The binder covers a patch of the molybdopterin synthase sulfur carrier subunit from Calditrichota that runs from a helix and its flanking loops across neighbouring strands. Here aromatic and aliphatic side chains lie among polar and charged ones. The binder is an antibody Fv, numbered sequentially along its heavy and light chains. All structures and binding outcomes described here are computed predictions, and none has been measured.

Target sequence: MKVKLKFFAQLKEAARCSEKEVEMAAGARVADLARLLGEQFPEIDKYLNTVSFAVDNEYATPETPLHEGCEVALIPPISGG

Starting Fv: VH: EVKLLESGPGLVQPSQTLSLTCTVSGFSLTDYGVSWVRQPPGKGLEWIAAISFFDEKSYNSALKSRLSINRDTSKSQVFLKMNSLQTEDTAIYFCTREDLDDFLDYWGPGTMVTVSS VL: DIQMTQSPPSLSASLGDKVTITCQASQDVLQILAWYQQKPGKAPRQLIRYISQLLLGTPSRFSGSGSGRDFSFSISNVASEDIASYYCLQEFSDPTFGAGTKLEIK

Predicted structure:
């Protein structure tokens, strides 16, 4: 199952890309994606406990299922500066 | 002091290629991206292209077959080319800086481009 | 592409009035929404980012609110220097502006 990631703000800076495709097992959920990202992308790992995930432009929970070709946005917390 | 300054041909003919240059100072293109935004006379703002601080390029989907954006970080310049000009491409063209949050925080004064035979 | 429907297209106000401008997005923009002011003959200026965060130098009589797809921008105590066009901008995806609202003082 292919999932497209969208990075914003400091995640985009750390990853040095705005989009990336990852392969997930069938039936994977947002929690599974978060674990994979922490293992495979050390440059963004420190942000993962504070980001919000959105699947197909809708805020998600750890239990939200992923699907083939879905877009997952990683949105860091909005802070003043 | 952060500054952006557009330069371009002023008057061009239909079917020609537009070449615009954005010259920046007070910041590095390796730290901030740049977007191009245009405004036809008496009309609203339209984003047309961007190049990020890591050289990633994006284009307005309606225009992308005619657009090319590039940069020379050593000269502090961003370049926009638009092929196959038409009269509806007449507009003020602005370059603007993208901050880390991708918002457009500093703008140039704009340069008028008139497409007329 | 995300469409931004901004209304009204123009406003006429008296000095001291409160005015409100709205933008509706065709999909959730996940708080990545800004408001811009453009005075006649000038480049746009960012006033607000992240729906409601005023930039340094933005007068406190300007405010933004909203969530999801529905956003509002208000000017309390309208002054003559507020004569301008106002635009919302989403940047969750490729940037799109609202069509703009022209504010005039009567």
């Amino acid at each position: 199952m292919k999932v497209k990631l969208k990075f914003f703000a400091q995640l985009k800076e750390a990853a040095r890309c705005s989009e990336k495709e990852v392969e997930m097992a069938a039936g994977a959920r947002v929690a599974d994606l978060a674990r994979l990202l922490g293992e495979q992308f050390p440059e963004i790992d420190k942000y993962l406990n504070t980001v919000s995930f959105a699947v197909d432009n809708e805020y998600a929970t750890p239990e939200t299922p992923l699907h083939e070709g879905c877009e997952v946005a990683l949105i860091p917390p909005i802070s003043g500066g | 002091e952060v500054k952006l300054l557009e330069s371009g041909p002023g008057l061009v003919q239909p079917s020609q290629t537009l070449s615009l240059t954005c010259t920046v100072s007070g910041f590095s293109l390796t730290d901030y991206g740049v977007s191009w935004v245009r405004q036809p006379p008496g009309k609203g703002l339209e984003w047309i292209a961007a190049i990020s601080f890591f050289d990633e390029k994006s284009y307005n989907s309606a225009l992308k077959s005619r657009l090319s954006i590039n940069r020379d970080t050593s000269k502090s310049q961003v370049f926009l080319k638009m092929n196959s000009l038409q009269t509806e491409d007449t507009a003020i063209y602005f370059c603007t800086r993208e901050d880390l949050d991708d918002f457009l925080d500093y703008w140039g004064p704009g340069t008028m481009v008139t497409v007329s035979s | 592409d995300i469409q931004m429907t901004q209304s009204p297209p123009s406003l006429s106000a008296s000095l001291g009035d409160k005015v409100t401008i709205t933008c509706q997005a065709s999909q959730d923009v996940l708080q990545i929404l800004a408001w811009y002011q453009q005075k006649p003959g000038k480049a746009p200026r960012q006033l607000i980012r992240y729906i409601s965060q005023l930039l340094l130098g933005t007068p406190s009589r300007f405010s933004g609110s909203g969530s999801g797809r529905d956003f509002s921008f208000s000017i309390s105590n309208v002054a003559s220097e507020d004569i301008a066009s106002y635009y919302c901008l989403q940047e969750f995806s490729d940037p799109t502006f609202g069509a703009g609202t022209k504010l005039e003082i009567k």

In the starting model, the heavy chain faces target residues Ala9 to Ser18, while the light chain covers target Lys6, Phe8 and a surface that includes Asn57, Tyr59 and Ile75. Each trial is compared with the parent sequence, the best design up to that point.

## Trial 1: two chains

Heavy Leu100Phe + heavy Asp101Ser + light Leu30Trp is predicted to bind much more weakly. In the parent sequence, heavy Leu100 of CDR-H3 rests on target Ala9 and Glu13, and Asp101 grazes Ala9. Light Leu30 of CDR-L1 lies against target Ala54, Asn57, Tyr59 and Ile75. The variant yields no reliable bound structure, so the cause cannot be traced, and the mutations are dropped.

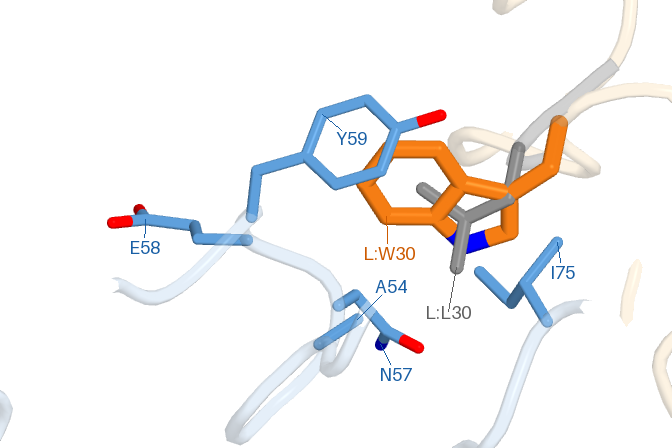
Light Leu30Trp near target Ala54, Asn57, Tyr59 and Ile75, with the old side chain gray, the new one orange and target residues blue. Throughout, dashed lines are the polar contacts of just the one model drawn; the text goes by what most predictions agree on, which may be fewer bonds.

## Trial 2: charge changes

Heavy Glu56Tyr + light Asp28Lys + light Phe92Asp also gives much weaker predicted binding. The set replaces a CDR-H2 glutamate that hydrogen-bonds to target Ser18, reverses a charge beside target Asn57, and puts a carboxylate where a CDR-L3 ring meets target Phe8, Asn57 and Ala73. Any of these could be costly, but the model cannot place this variant with confidence. The parent sequence stays.

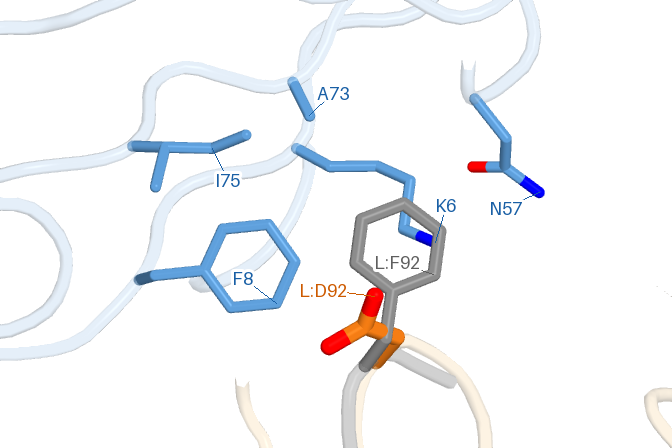
Light Phe92Asp near target Lys6, Phe8, Asn57 and Ala73.

## Trial 3: light 32

With light Ile32Phe, the Fv is predicted to bind more tightly. Isoleucine at this CDR-L1 position touches target Phe8. Phenylalanine keeps that contact and also reaches target Ile75, which light Leu30 gives up. The broad ring probably covers these hydrophobic residues better than a short, branched chain does. This variant becomes the parent sequence.

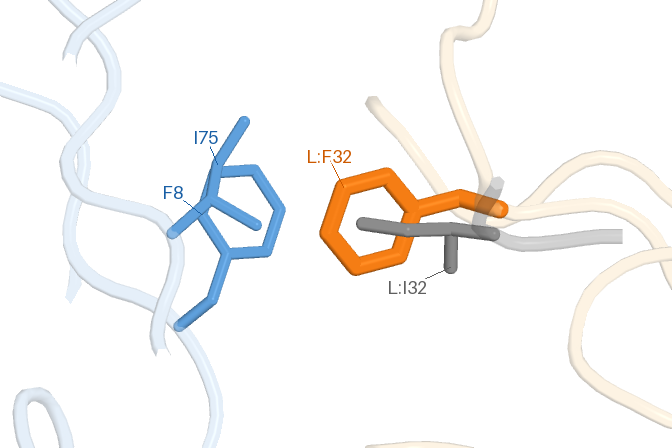
Light Ile32Phe with target Phe8 and Ile75.

## Trial 4: three loops

Heavy Ser58Lys + heavy Leu100Phe + light Asp28Gln is predicted to bind more tightly. Heavy Lys58 brushes target Ser18, where serine had no lasting contact. Heavy Phe100 covers target Ala9, Gln10 and Glu13, as leucine does in the parent sequence. Light Gln28 makes a backbone hydrogen bond with target Asn57, which aspartate only grazed. The gain cannot be assigned to any one mutation, and all three are carried forward.

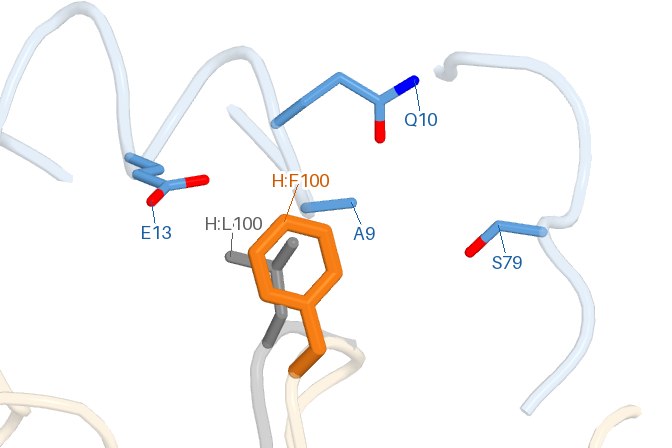
Heavy Leu100Phe with target Ala9, Gln10 and Glu13.

## Trial 5: heavy 100

Heavy Phe100Ile leaves predicted binding about the same. Isoleucine stays against target Ala9 and Gln10 but loses the contact with Glu13. That contact seems to contribute little, and the parent sequence keeps its phenylalanine.

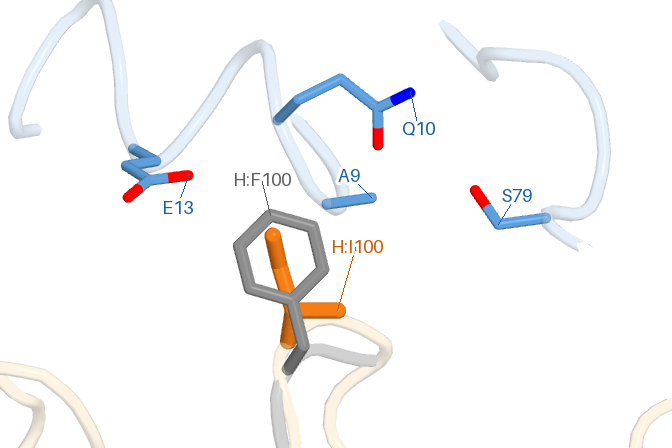
Heavy Phe100Ile with target Ala9, Gln10 and Glu13.

## Trial 6: heavy 54

The heavy Phe54Asn variant is predicted to bind much more weakly. The CDR-H2 phenylalanine lies against target Lys12, Arg16 and Cys17. Asparagine trades this packing for a hydrogen bond to the Arg16 backbone, while heavy Phe53 picks up contact with Lys12. Lysine and arginine have long hydrocarbon stems that can support a ring, and a small amide probably cannot replace that buried surface. Phe54 stays.

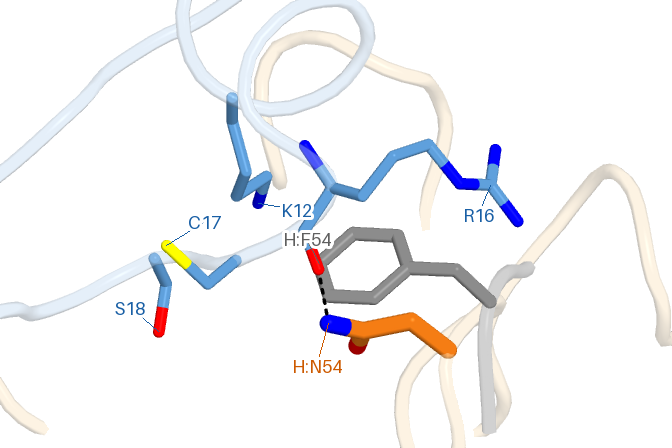
Heavy Phe54Asn with target Lys12, Arg16 and Cys17.

## Trial 7: light 30

Light Leu30Ile is predicted to bind about as tightly as the parent sequence. Leucine now rests on target Tyr59, and isoleucine touches both Tyr59 and Ile75. Rearranging an aliphatic side chain of the same size brings no evident benefit despite the added contact, so leucine remains.

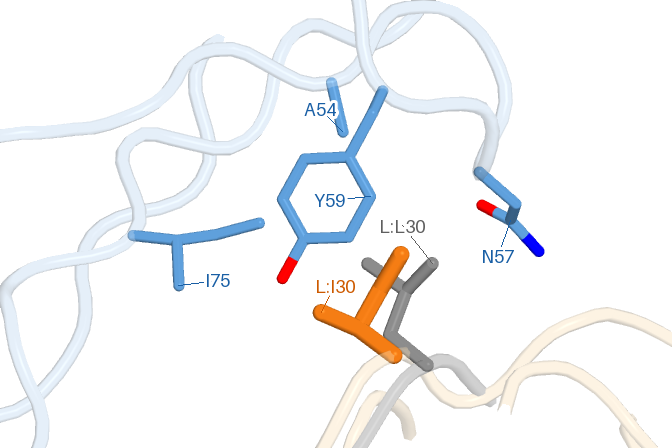
Light Leu30Ile with target Tyr59 and Ile75.

## Trial 8: heavy 100

Reversing an earlier mutation with heavy Phe100Leu makes no clear difference to predicted binding. Leucine meets target Ala9 and Glu13 but no longer packs against Gln10. This suggests that the gain in trial 4 owes more to heavy Lys58, light Gln28 or both than to the ring. The parent sequence is unchanged.

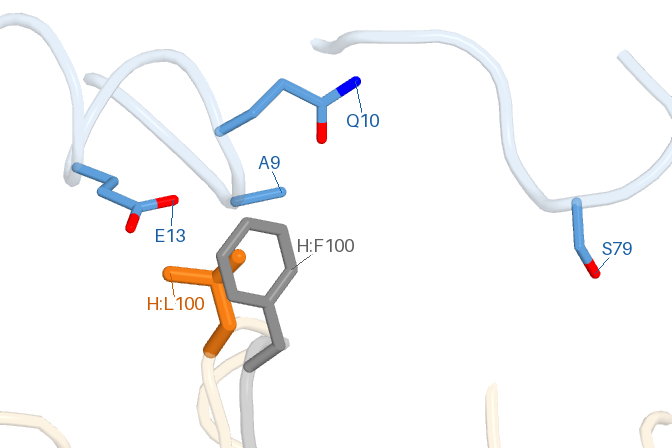
Heavy Phe100Leu with target Ala9, Gln10 and Glu13.

## Trial 9: light 92

On its own, light Phe92Asp is predicted to bind more weakly. The backbone hydrogen bond to target Lys6 survives, but packing against Phe8, Asn57 and Ala73 disappears. Nearby, light Phe32 loses target Ile75, light Leu30 and Gln31 take it up, and Leu30 also reaches Asn57. A carboxylate is probably a poor cover for this largely nonpolar spot, and the mutation is dropped.

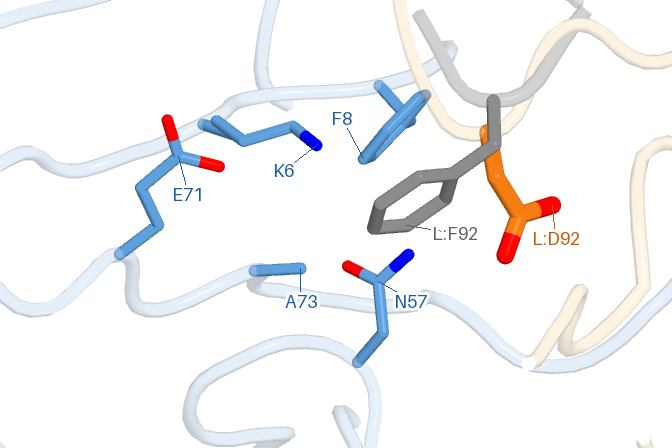
Light Phe92Asp with target Lys6, Phe8, Asn57 and Ala73.

## Trial 10: both CDR3 loops

Predicted binding is much weaker for heavy Asp101Asn + light Phe92Gly + light Ser93Gln. Glycine keeps the backbone bond to target Lys6 but has no side chain to pack with. Heavy Asn101 and light Gln93 make only glancing contacts, like their predecessors. Heavy Phe100 loses target Gln10, and light Leu30 gains Ala54, Asn57 and Ile75. Loss of the ring is a plausible cause given trial 9, though it is not isolated here. None of the mutations is kept.

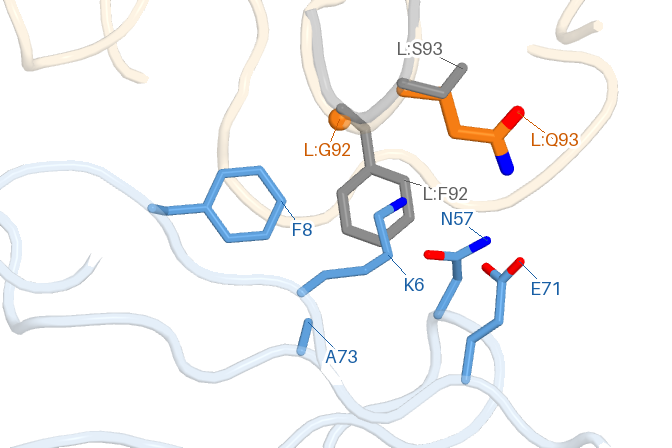
Light Phe92Gly + light Ser93Gln near target Lys6, Phe8, Asn57 and Ala73.

## Trial 11: heavy 100

Heavy Phe100Thr is predicted to bind about as well as the parent sequence. The small, polar threonine merely skims target Ala9, giving up the ring's packing on Ala9, Gln10 and Glu13. Evidently a position can sit in the interface and add little to computed affinity. Phenylalanine is retained.

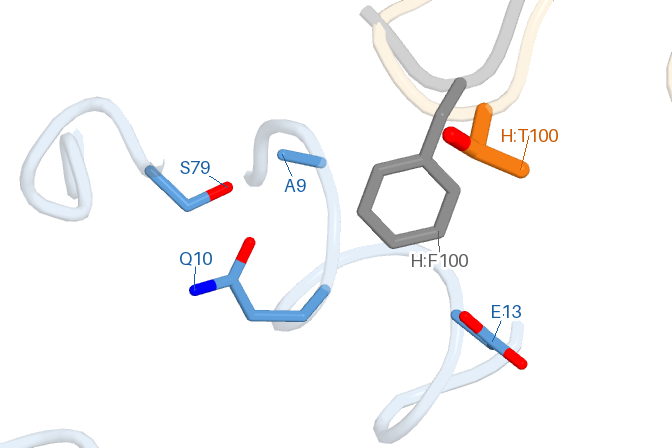
Heavy Phe100Thr with target Ala9, Gln10 and Glu13.

## Trial 12: heavy 102

After heavy Asp102Tyr, the Fv is predicted to bind more weakly. The CDR-H3 aspartate forms a salt bridge with target Lys12, whereas tyrosine hardly reaches that lysine. Charge pairing appears to matter more than bulk here, and Asp102 stays.

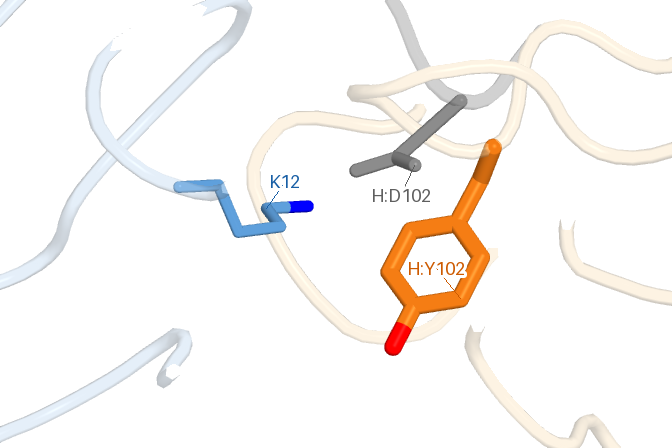
Heavy Asp102Tyr with target Lys12.

## Trial 13: three reversions

Heavy Phe100Leu + light Gln28Asp + light Phe32Ile is predicted to bind much more weakly. Heavy Leu100 makes only faint contacts, and light Asp28 lacks the backbone bond to target Asn57. Light Ile32 keeps target Phe8 but yields Ile75 to light Leu30. Since the heavy mutation alone was neutral, the light mutations are the likelier cause. Heavy Lys58, still present, does not make up for the loss, and the parent sequence stands.

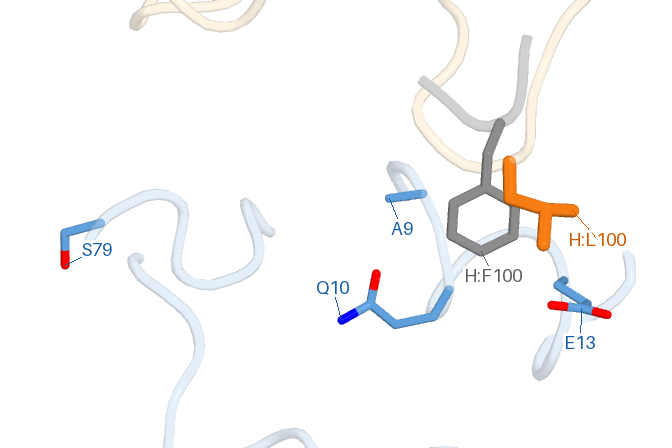
Heavy Phe100Leu with target Ala9, Gln10 and Glu13.

## Trial 14: light 32

Light Phe32Met gives weaker predicted binding. Methionine touches target Phe8, but Ile75 again passes to light Leu30. A flexible hydrophobic chain apparently cannot span both target residues as the flat ring does, so Phe32 is kept.

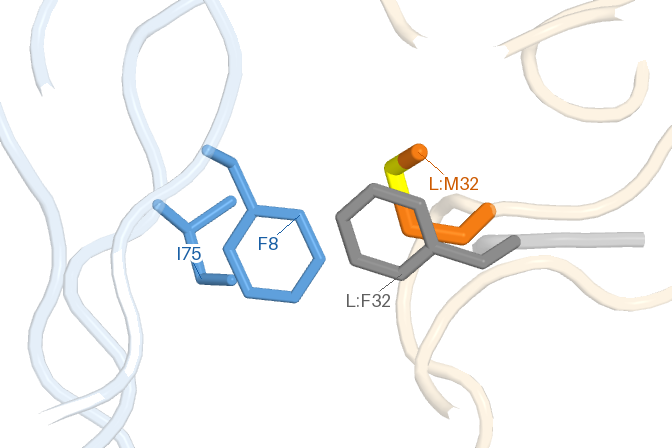
Light Phe32Met with target Phe8 and Ile75.

## Trial 15: light 30

The light Leu30Phe variant is predicted to bind more tightly. Where leucine rested on target Tyr59, phenylalanine spreads across Ala54, Asn57, Tyr59 and Ile75. Light Gln31 gains a hydrogen bond to the backbone of target Pro76, while light Phe92 loses Asn57. The ring probably fills this site more fully than leucine or isoleucine, although the tryptophan combination in trial 1 cautions against assuming that larger is always better. This becomes the parent sequence.

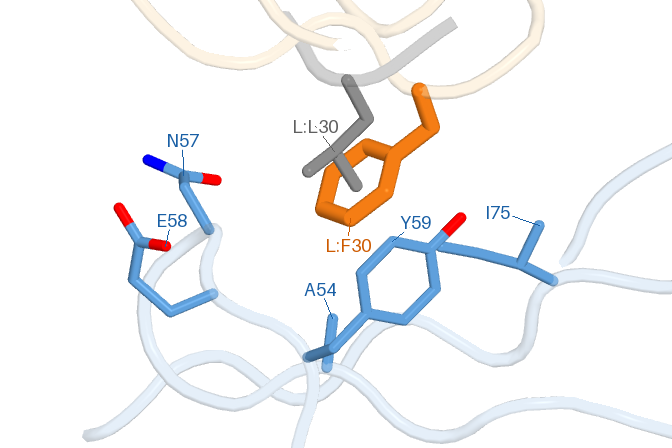
Light Leu30Phe with target Ala54, Asn57, Tyr59 and Ile75.

## Trial 16: both CDR2 loops and light 32

Heavy Lys58Tyr + light Phe32Leu + light Leu54Val is predicted to bind more weakly. Heavy Tyr58 hydrogen-bonds to target Ser18, but heavy Glu56 stops packing against that serine. Light Leu32 holds target Phe8 without Ile75, and light Phe92 regains Asn57. Neither residue at light 54 makes steady contact with the target. The result fits a preference for a ring at light 32 without isolating it, and the set is dropped.

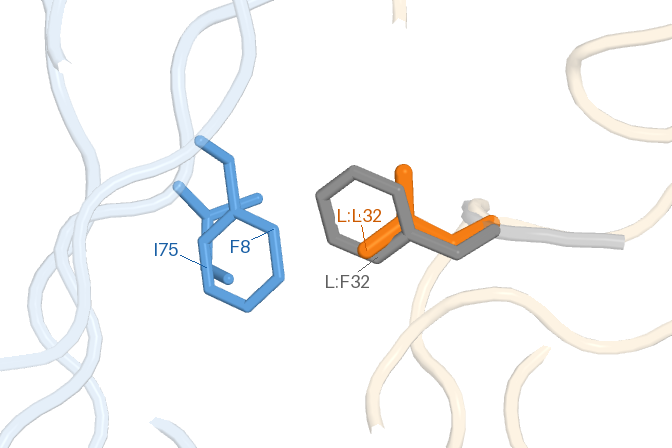
Light Phe32Leu with target Phe8 and Ile75.

## Trial 17: heavy 100

With heavy Phe100Tyr, predicted binding is essentially unchanged. Tyrosine packs against target Gln10 and Glu13 and adds a hydrogen bond to Glu13, but loses Ala9. The new bond may do little more than replace bonds to water. Phenylalanine remains.

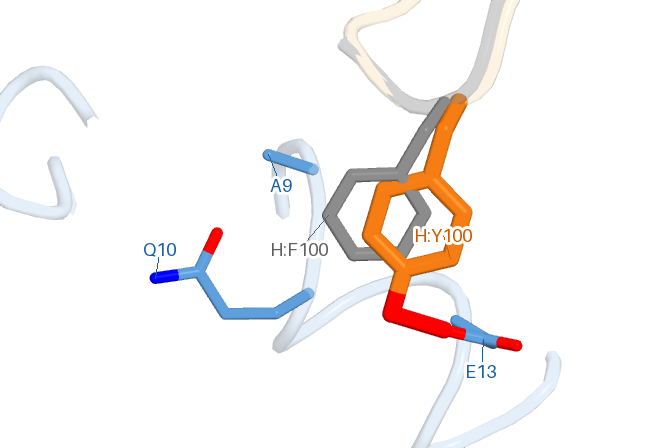
Heavy Phe100Tyr with target Gln10, Glu13 and Ala9.

## Trial 18: light 32

Light Phe32Ile is predicted to bind more weakly. Isoleucine again contacts target Phe8 without reaching Ile75. The advantage of the ring seen in trial 3 therefore persists with phenylalanine at light 30, and the parent sequence is retained.

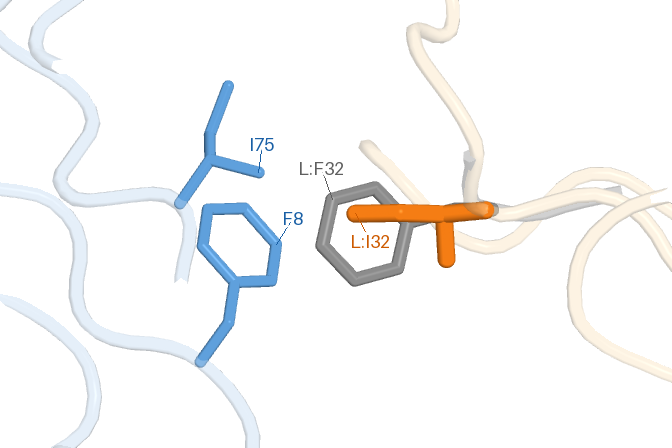
Light Phe32Ile with target Phe8 and Ile75.

## The resulting design

The best design is that of trial 15, carrying heavy Ser58Lys + heavy Leu100Phe + light Asp28Gln + light Leu30Phe + light Ile32Phe. It is predicted to bind much more tightly than the starting Fv, and its interface is modelled with confidence.

Final Fv: VH: EVKLLESGPGLVQPSQTLSLTCTVSGFSLTDYGVSWVRQPPGKGLEWIAAISFFDEKKYNSALKSRLSINRDTSKSQVFLKMNSLQTEDTAIYFCTREDFDDFLDYWGPGTMVTVSS VL: DIQMTQSPPSLSASLGDKVTITCQASQQVFQFLAWYQQKPGKAPRQLIRYISQLLLGTPSRFSGSGSGRDFSFSISNVASEDIASYYCLQEFSDPTFGAGTKLEIK

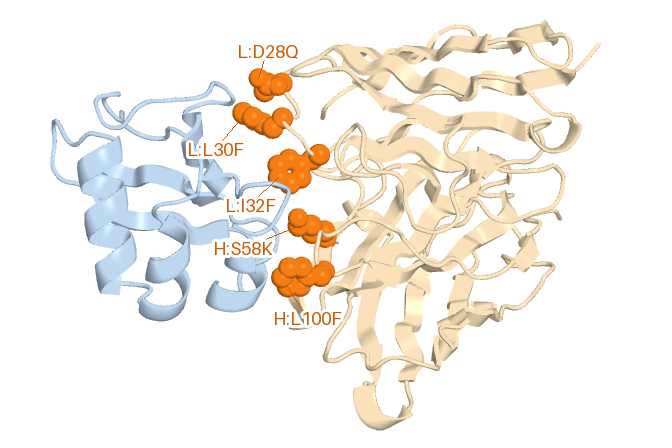
The whole final complex, with the target pale blue, the binder pale orange and side chains that differ from the start shown as orange spheres.

## What the target asks of a binder

The predictions favor a cluster of phenylalanines on the light chain. Light 32 spans target Phe8 and Ile75, light 30 covers Ala54, Asn57, Tyr59 and Ile75, and light 92 meets Phe8 and Ala73. On the heavy chain, they favor phenylalanine at 54 against target Lys12, Arg16 and Cys17, and aspartate at 102 to pair with Lys12.

Heavy Lys58 and light Gln28 are reasonable to keep, though neither was tested alone. The same holds for heavy Glu56, which hydrogen-bonds to target Ser18. Heavy 100 is permissive, with phenylalanine, leucine, isoleucine, threonine and tyrosine all giving similar predicted binding.

The changes to avoid are nonaromatic side chains at light 32, small polar or charged replacements for the rings at heavy 54 and light 92, and loss of the heavy 102 salt bridge. On this surface, the predictions favor well-fitted aromatic packing over a new hydrogen bond gained at its expense.